# Redesigning a nanobody against a bacterial enamine/imine deaminase

The target is a bacterial enamine/imine deaminase: MTSNEPPFNWGVPWEDAYGFDQAQQVGDTVYISGQLPHDDKGLVGEGDLGKQLESTFEHLDGVLEHFGATRRQVVQTTVILVDLRENFDAAAAAHRAYFAGRRPTSTTFGVVDLAIPGQLVEISAVVRLDLPR

The starting nanobody, numbered sequentially and not by an antibody scheme: EVQLVESGGGVVQPGGSLRLSCAASGFTFSDYNMYWYRQAAGIERELIASIYTDGGTRYVDSVKGRFTISRDNSENTMYLQMNSLRAEDTGLYYCAAFNLKLFGSDEWIYWGQGTLVTVSS

Co-folded model of the target and the binder:
């Protein structure tokens, strides 16, 4: 028997403006939208990839906590970077540290721009709640 | 200086009504989509209703038919008429202003401080 939780949202207007949820659980799987380096007022860490990575992973942690999940239950990430060649090593190091307990599958690619002017990173994820915590 | 000030909250019995207001200043109100959010203790803030610059509206299923959002651009004020109130409607109600054209700027989003609605017998 599959149970569906209500979708998860941060409660910010761009969820309505773009017509999406931050995360949806279907059965044992949680699908997580690309997490952004933001707060209630906008971009965090403009010009500073390190701060943007920190904020993005903090948001991912918040989604995981909402569903009672841990980083060890993440099975897939997609990492999207502006200026891939310049930013790859720092993003890879942060991703490796975040998933030190269990490695997900992952795709990383570069783009010209992301949704928020000045945004350098965005990370989406898929979680399996039936994996060990 | 930008301000969004909610008012009209209070204590009401189930089945009752309240009308919330959000008075805006310091920005071009007619350029912004306006929103009501609510936050109950122990849960994440949730969208309740939206009213767009063209006058279009959107409601979450739990309030459809009971709540009505409206705006008066000449008074820089948004309203939420809440009818047939239920205990689960209890929470802190926030207004927000959002301009997608200014996405990522200092002016793209503004928040109010909230007004408390308590539905209890």
């Amino acid at each position: 028997m599959t149970s569906n939780e209500p979708p998860f949202n941060w409660g910010v207007p761009w969820e309505d403006a773009y017509g999406f949820d931050q995360a949806q659980q279907v059965g044992d799987t949680v699908y997580i939208s690309g997490q952004l380096p933001h707060d209630d007022k906008g971009l965090v860490g403009e010009g500073d990839l390190g701060k943007q990575l920190e904020s993005t992973f903090e948001h991912l942690d918040g989604v995981l906590e909402h569903f009672g999940a841990t980083r060890r239950q993440v099975v897939q990430t997609t990492v999207i970077l502006v200026d891939l060649r310049e930013n790859f090593d720092a993003a890879a190091a942060a991703h490796r540290a975040y998933f030190a307990g269990r490695r997900p599958t992952s795709t990383t690619f570069g783009v010209v721009d992301l949704a928020i002017p000045g945004q350098l990173v965005e990370i989406s994820a898929v979680v399996r709640l039936d994996l060990p915590r | 200086e930008v301000q969004l000030v909610e008012s009209g909250g209070g204590v009401v019995q189930p089945g009752g009504s309240l009308r919330l207001s959000c008075a805006a200043s310091g920005f071009t109100f007619s350029d912004y989509n306006m929103y009501w959010y609510r936050q109950a203790a122990g849960i994440e803030r949730e969208l309740i209703a939206s009213i767009y610059t063209d006058g279009g509206t959107r409601y979450v299923d739990s309030v459809k038919g009971r709540f009505t959002i409206s705006r008066d651009n000449s008074e820089n004020t948004m309203y939420l008429q809440m009818n047939s109130l239920r205990a689960e409607d209890t929470g802190l109600y926030y207004c927000a202003a959002f301009n997608l054209k200014l996405f990522g700027s200092d002016e793209w989003i503004y928040w109010g401080q909230g007004t408390l609605v308590t539905v209890s017998s």

All structures and binding outcomes below are computed predictions, and none has been measured in an experiment.

Variant 1. R58N replaces an arginine in the nanobody's CDR2 loop that forms a salt bridge with target D16. The variant ranks about level with the starting design, which remains the running best. The shorter, neutral asparagine only grazes D16. The salt bridge may be dispensable because binder Y35 and Y52 already offer hydrogen bonds to the same carboxylate.

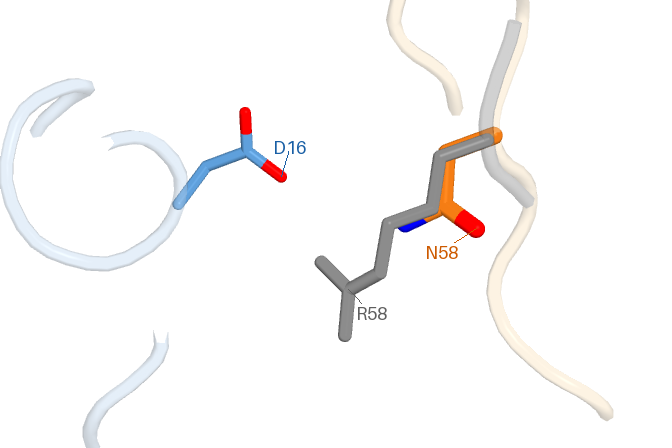
R58N beside target D16, with the old side chain in gray, the new one in orange and the target in blue. Each close-up shows one of several predicted models, with close polar atoms joined by dashes; the text goes by what most predictions agree on, which may be fewer bonds.

Variant 2. S50H puts a histidine in CDR2, where a small serine makes only marginal contact with target D16. This is expected to be a much weaker binder, so the serine stays. The nanobody can no longer be placed reliably on the target, leaving no new contacts to interpret. One possibility is that the imidazole ring needs more room than the space beside D16 allows.

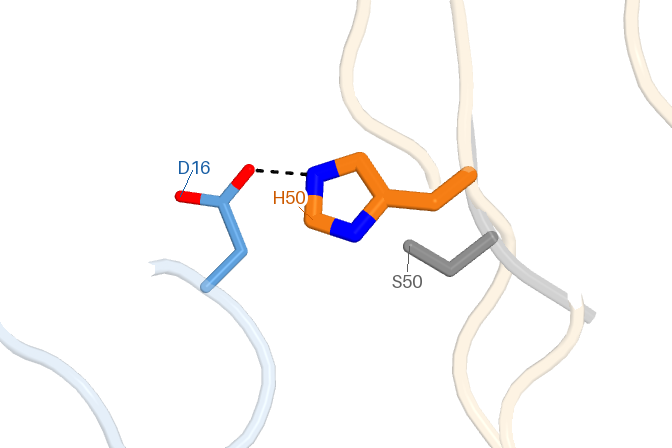
S50H shown with target D16.

Variant 3. I109G removes the side chain of a CDR3 isoleucine that rests against target P13 and K41. It ranks far lower than the running best and is dropped. No dependable bound arrangement emerges. Glycine both takes away hydrophobic surface and makes the backbone more flexible, and either effect could unsettle this part of the loop.

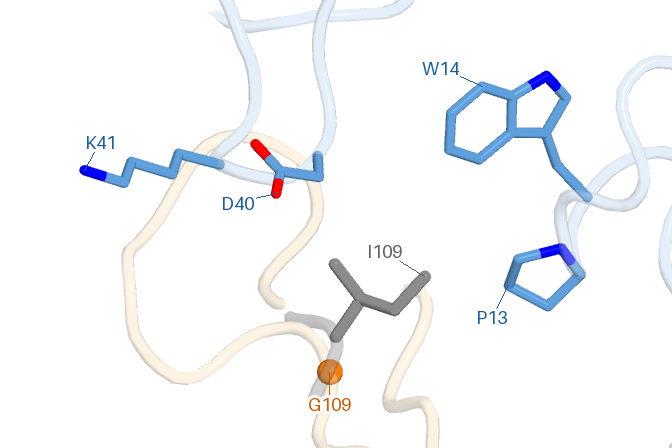
I109G with target P13, W14, D40 and K41.

Variant 4. D106P exchanges a CDR3 aspartate that has no consistent target contact for a proline. Predicted binding is essentially unchanged, and the substitution is not carried forward. The proline also stays clear of the target, while binder W108 loses its contact with target G42. The loop seems to tolerate both a lost charge and a stiffer backbone at this position.

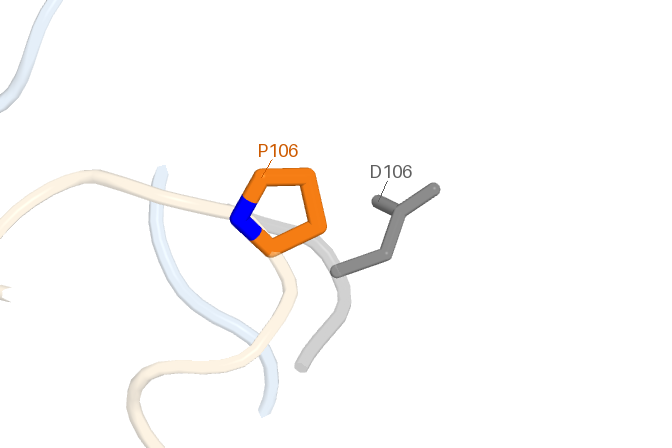
D106P, with no target residue near enough to draw.

Variant 5. F98S substitutes serine for a CDR3 phenylalanine whose ring lies against target P13, W14 and A17. The result is expected to be a far weaker binder, and F98 is retained. How the variant would sit on the target is uncertain. Those target residues form a largely nonpolar patch on a helix, which a small hydroxyl side chain probably cannot cover as an aromatic ring does.

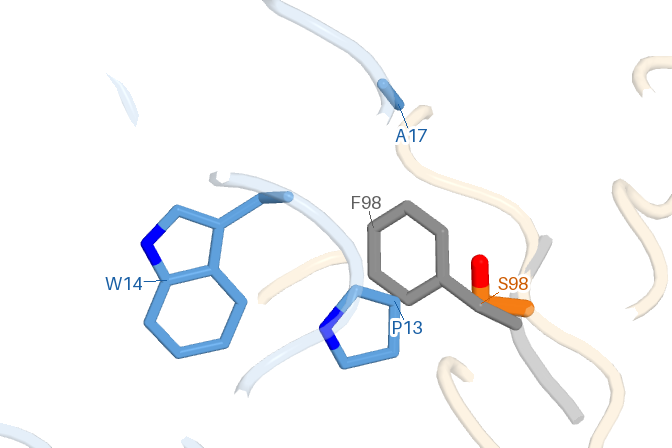
F98S next to target P13, W14 and A17.

Variant 6. I109M trades the isoleucine touching target P13 and K41 for methionine, which is also hydrophobic but longer and unbranched. It ranks lower, leaving the starting design as the running best. The model gives no trustworthy placement for the complex. Hydrophobicity alone appears insufficient here, and the compact, branched shape of isoleucine may matter too.

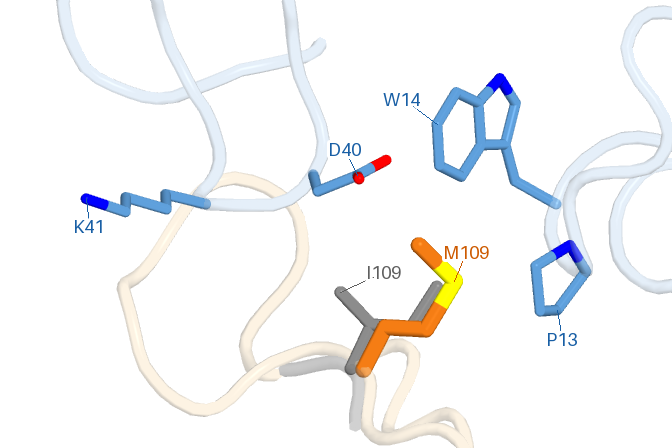
I109M among target P13, W14, D40 and K41.

Variant 7. Y35V changes a CDR1 tyrosine that packs against target P13 and D16 and hydrogen-bonds to D16. The variant ranks far lower and is set aside. Its position on the target is too uncertain to read contacts from. Valine has neither the reach of the ring nor its hydroxyl, so lost packing and lost hydrogen bonding could both contribute.

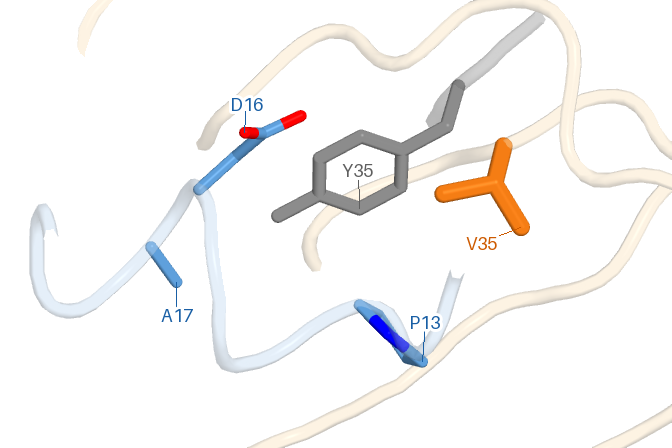
Y35V with target P13, D16 and A17.

Variant 8. L100D introduces a negative charge in CDR3, replacing a leucine that leans on target Y18. It is expected to be a stronger binder and becomes the running best. The aspartate only brushes Y18, and binder Y52 stops packing against target D16, so the contacts do not explain the gain. Perhaps this position is exposed enough to water to prefer a polar side chain.

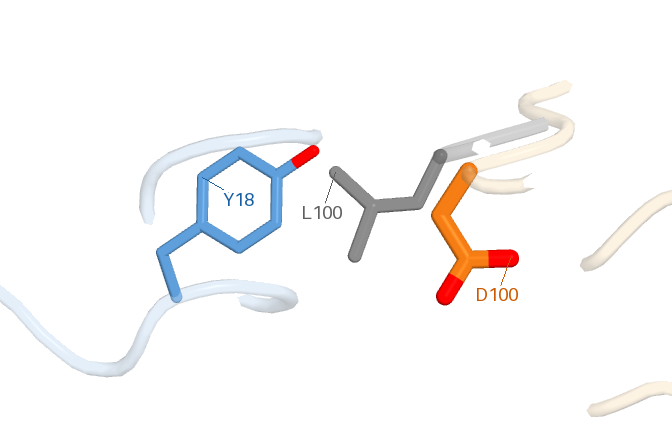
L100D beside target Y18.

Variant 9. F103L, made on the design carrying D100, shrinks a CDR3 phenylalanine that spans target Y18, A115, I116 and P117. This variant ranks higher, and L103 is carried forward. The leucine packs only against P117, but binder D100 now settles against target Y18 and binder Y52 regains its packing with target D16. Binder W111 loses contact with target V12. Removing the ring may let neighboring residues seat themselves better, outweighing the surface given up.

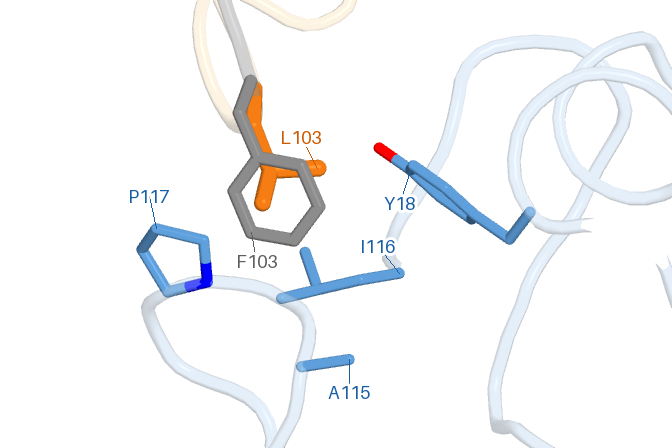
F103L with target Y18, A115, I116 and P117.

Variant 10. I109W places a bulky tryptophan where the isoleucine meets target P13 and K41. A much weaker binder is expected, so the running best stands. The tryptophan contacts target W14 and G42 and hydrogen-bonds to the backbone of D40. Elsewhere, binder Y37 loses target P13, binder W108 loses target G42, and binder L103 shifts from target P117 to A115. The large ring seems to make its own contacts at the expense of the surrounding fit.

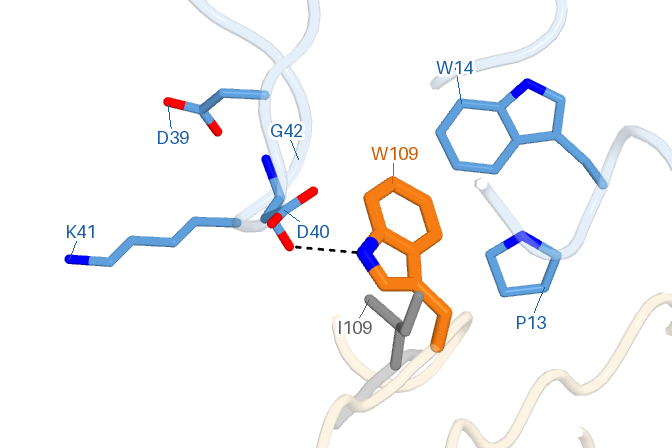
I109W with target P13, W14 and D39 through G42.

Variant 11. N33D turns a CDR1 asparagine with no persistent target contact into an aspartate of nearly the same shape. The variant ranks higher and takes over as the running best, now N33D/L100D/F103L. The aspartate makes no persistent contact either, so direct interactions offer no explanation. A longer-range electrostatic effect or a change in loop conformation is possible.

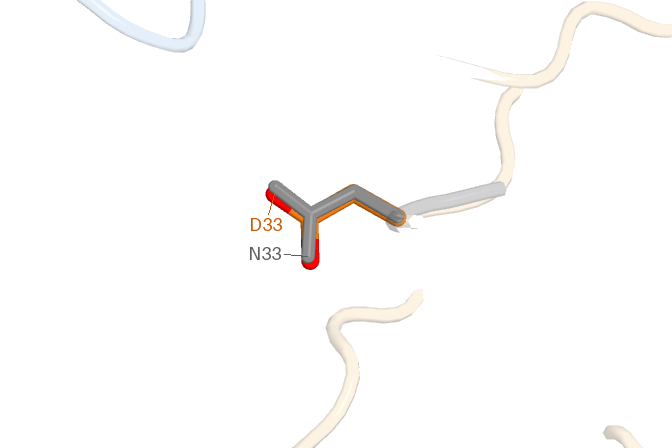
N33D, with no target residue within drawing distance.

Variant 12. I109P puts proline in place of the isoleucine, which in the current running best lies against target W14. It ranks far lower and is discarded. The proline touches target P13 and W14, binder F98 reaches target Y18, and binder W108 reaches target H38 and I116. However, binder Y35 loses its hydrogen bond to target D16, and binder L103 comes away from target I116 and P117. Proline's constrained backbone probably reshapes CDR3, with effects across the interface.

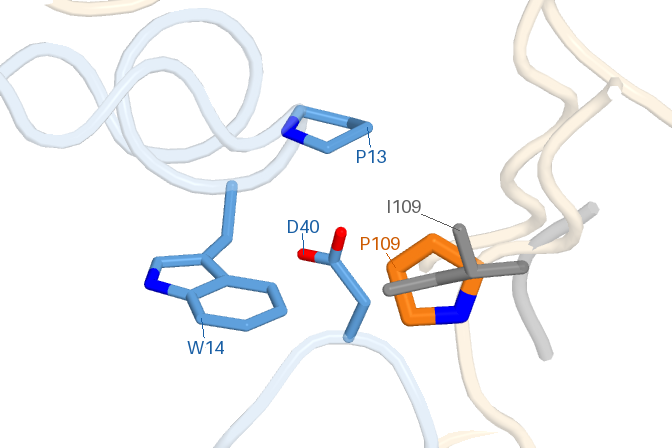
I109P near target P13, W14 and D40.

Variant 13. L103F restores the original phenylalanine where leucine now contacts target I116 and P117. This is expected to be a weaker binder, and leucine stays. The ring keeps those contacts and adds target A115, so touching more of the target is evidently not enough. The result agrees with variant 9 and suggests that a rigid aromatic ring fits this site less comfortably.

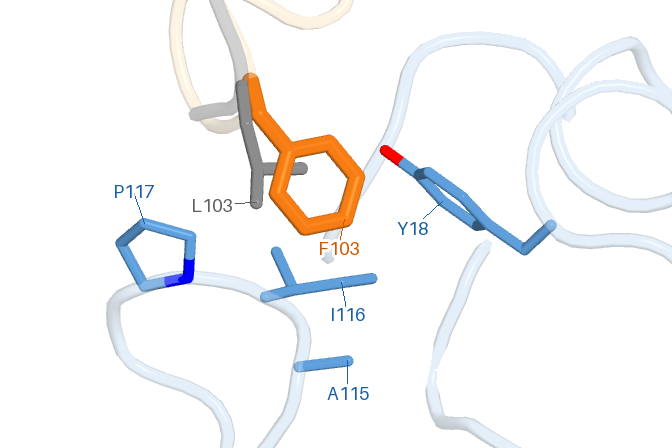
L103F alongside target Y18, A115, I116 and P117.

Variant 14. G104P replaces a CDR3 glycine that just skims target P117. The variant ranks lower and is not kept. Proline packs against target E46 and P117, binder S50 and D100 gain hydrogen bonds to target D16 and Y18 respectively, and binder E107 meets target K41. In exchange, binder L103 loses target I116 and P117, and binder W108 loses target W14. Glycine may permit a loop shape that keeps those hydrophobic neighbors in place.

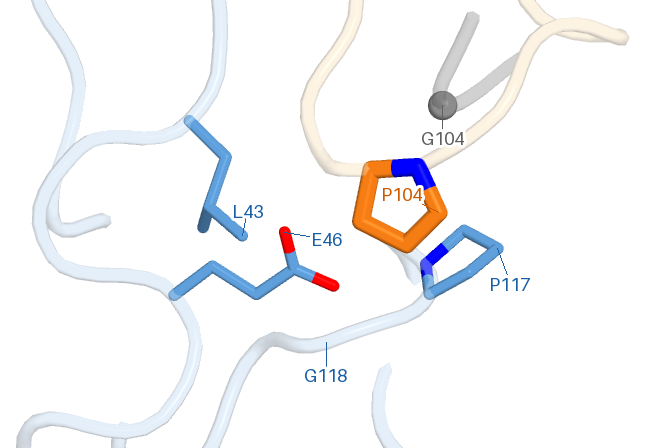
G104P with target L43, E46, P117 and G118.

Variant 15. L103Y swaps the leucine on target I116 and P117 for tyrosine. It is expected to be a weaker binder than the running best, which is unchanged. Tyrosine covers target Y18, A115, I116 and P117 and hydrogen-bonds to the backbones of A115 and I116, while binder D100 loses its packing against Y18. As with phenylalanine, accommodating the ring may carry a cost, one that even the added hydrogen bonds do not repay.

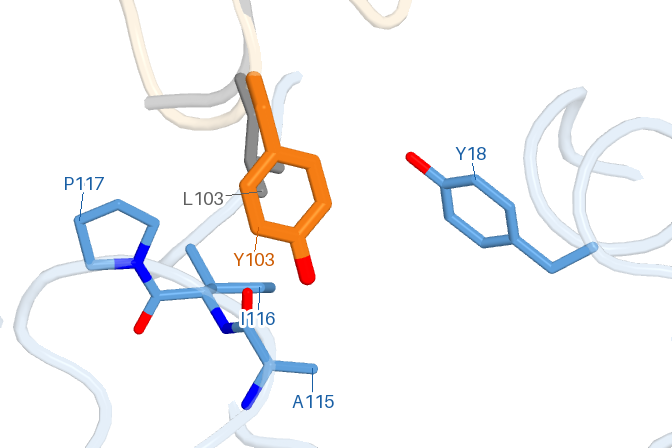
L103Y shown with target Y18, A115, I116 and P117.

Variant 16. G104M adds a long, flexible side chain at the glycine that lightly touches target P117. This variant ranks lower, so glycine remains. Methionine packs against P117, but binder L103 loses target I116. Both substitutions at position 104 disturb that contact, which supports the idea that glycine helps to position its neighbor.

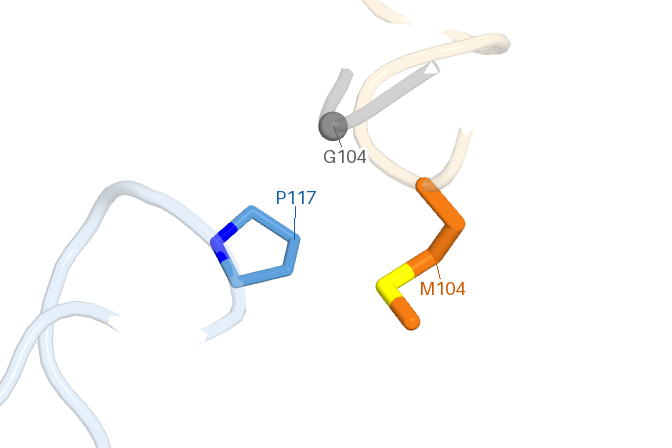
G104M beside target P117.

Variant 17. L103R brings a long, positively charged arginine to the position where leucine touches target I116 and P117. It is expected to be a stronger binder and becomes the running best. Arginine keeps the P117 contact and hydrogen-bonds to target Y18 and the backbone of A115. Binder D100 also gains a hydrogen bond to Y18 and binder W108 picks up target I116, although binder Y37 loses target P13. A slender, flexible chain probably delivers polar groups to this site more easily than tyrosine's ring can.

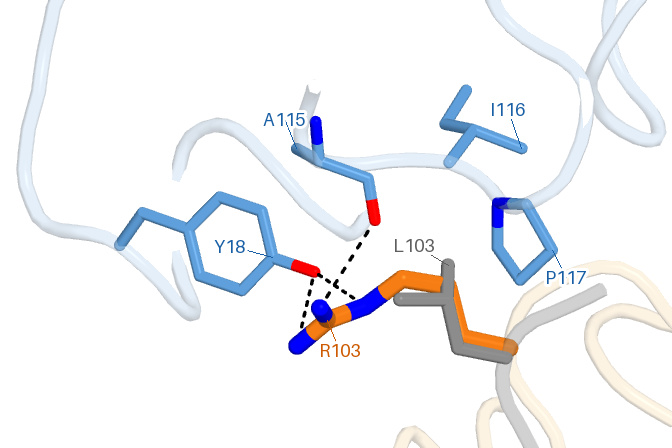
L103R with target Y18, A115, I116 and P117.

Variant 18. R103T substitutes a short, branched threonine for the arginine that links target Y18, A115 and P117. It ranks far lower, and arginine is retained. Threonine makes no lasting contact with the target, while binder W108 gains target P117 and loses G42. Polarity seems to be of little use here without the length to reach a partner.

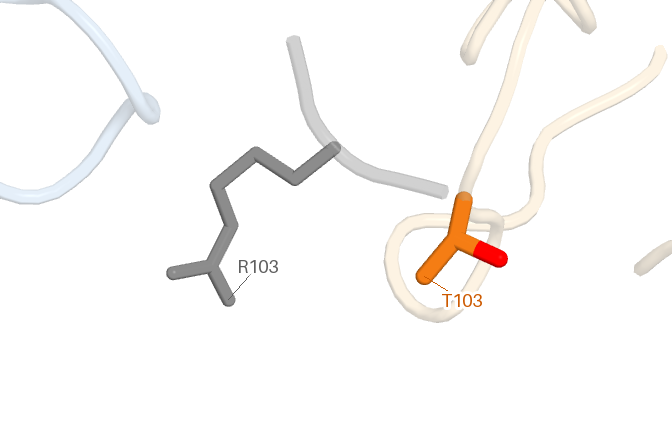
R103T, with the old binder overlaid on the new pose and no target residue close enough to draw.

The best design overall is variant 17, which carries N33D/L100D/F103R relative to the start. It ranks far higher than the starting nanobody, and its interface is predicted with confidence.

Its sequence is: EVQLVESGGGVVQPGGSLRLSCAASGFTFSDYDMYWYRQAAGIERELIASIYTDGGTRYVDSVKGRFTISRDNSENTMYLQMNSLRAEDTGLYYCAAFNDKLRGSDEWIYWGQGTLVTVSS

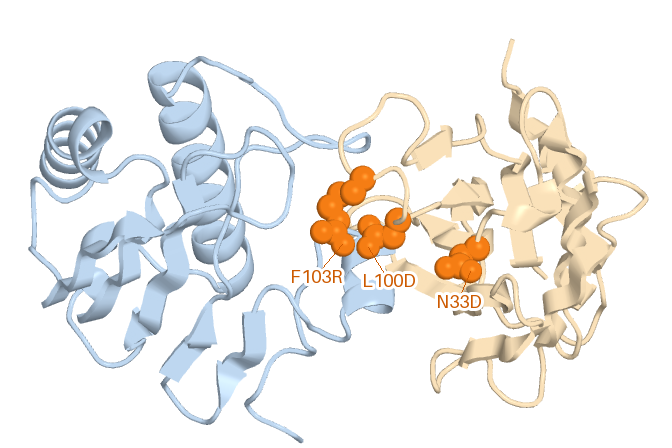
The whole final complex, with the target in pale blue, the binder in pale orange and the side chains that differ from the start as orange spheres.

The predictions favor a binder that covers the target's helical stretch from P13 to Y18 with well-fitted side chains. Binder F98 supplies an aromatic face for target P13, W14 and A17, and binder Y35 combines ring packing with a hydrogen bond to target D16. Beside target P13 and W14, binder position 109 favors the branched, medium-sized isoleucine over glycine, methionine, tryptophan and proline. In the final model, binder W108 adds packing against target W14, G42 and I116. Framework residues Y37, R45 and W111 hydrogen-bond to the target backbone at V12, G11 and D40 respectively, and R45 forms a salt bridge with D40. Neither W108 nor these framework positions are varied here, so their importance is inferred from contacts alone.

Around target Y18 and the A115 to P117 loop, the predictions favor polar chemistry: aspartate at binder position 100 and a long, flexible hydrogen-bond donor, arginine, at 103. Aspartate is also preferred at binder position 33, for reasons the contacts do not reveal, while the salt bridge from binder R58 appears optional. The binder changes to avoid are small side chains at 35 and 98, histidine at 50, aromatic rings or a short threonine at 103, and proline or methionine in place of G104. Several lower-ranking variants make new contacts while their neighbors lose existing ones, so a substitution is best judged by its modelled effect on the whole interface.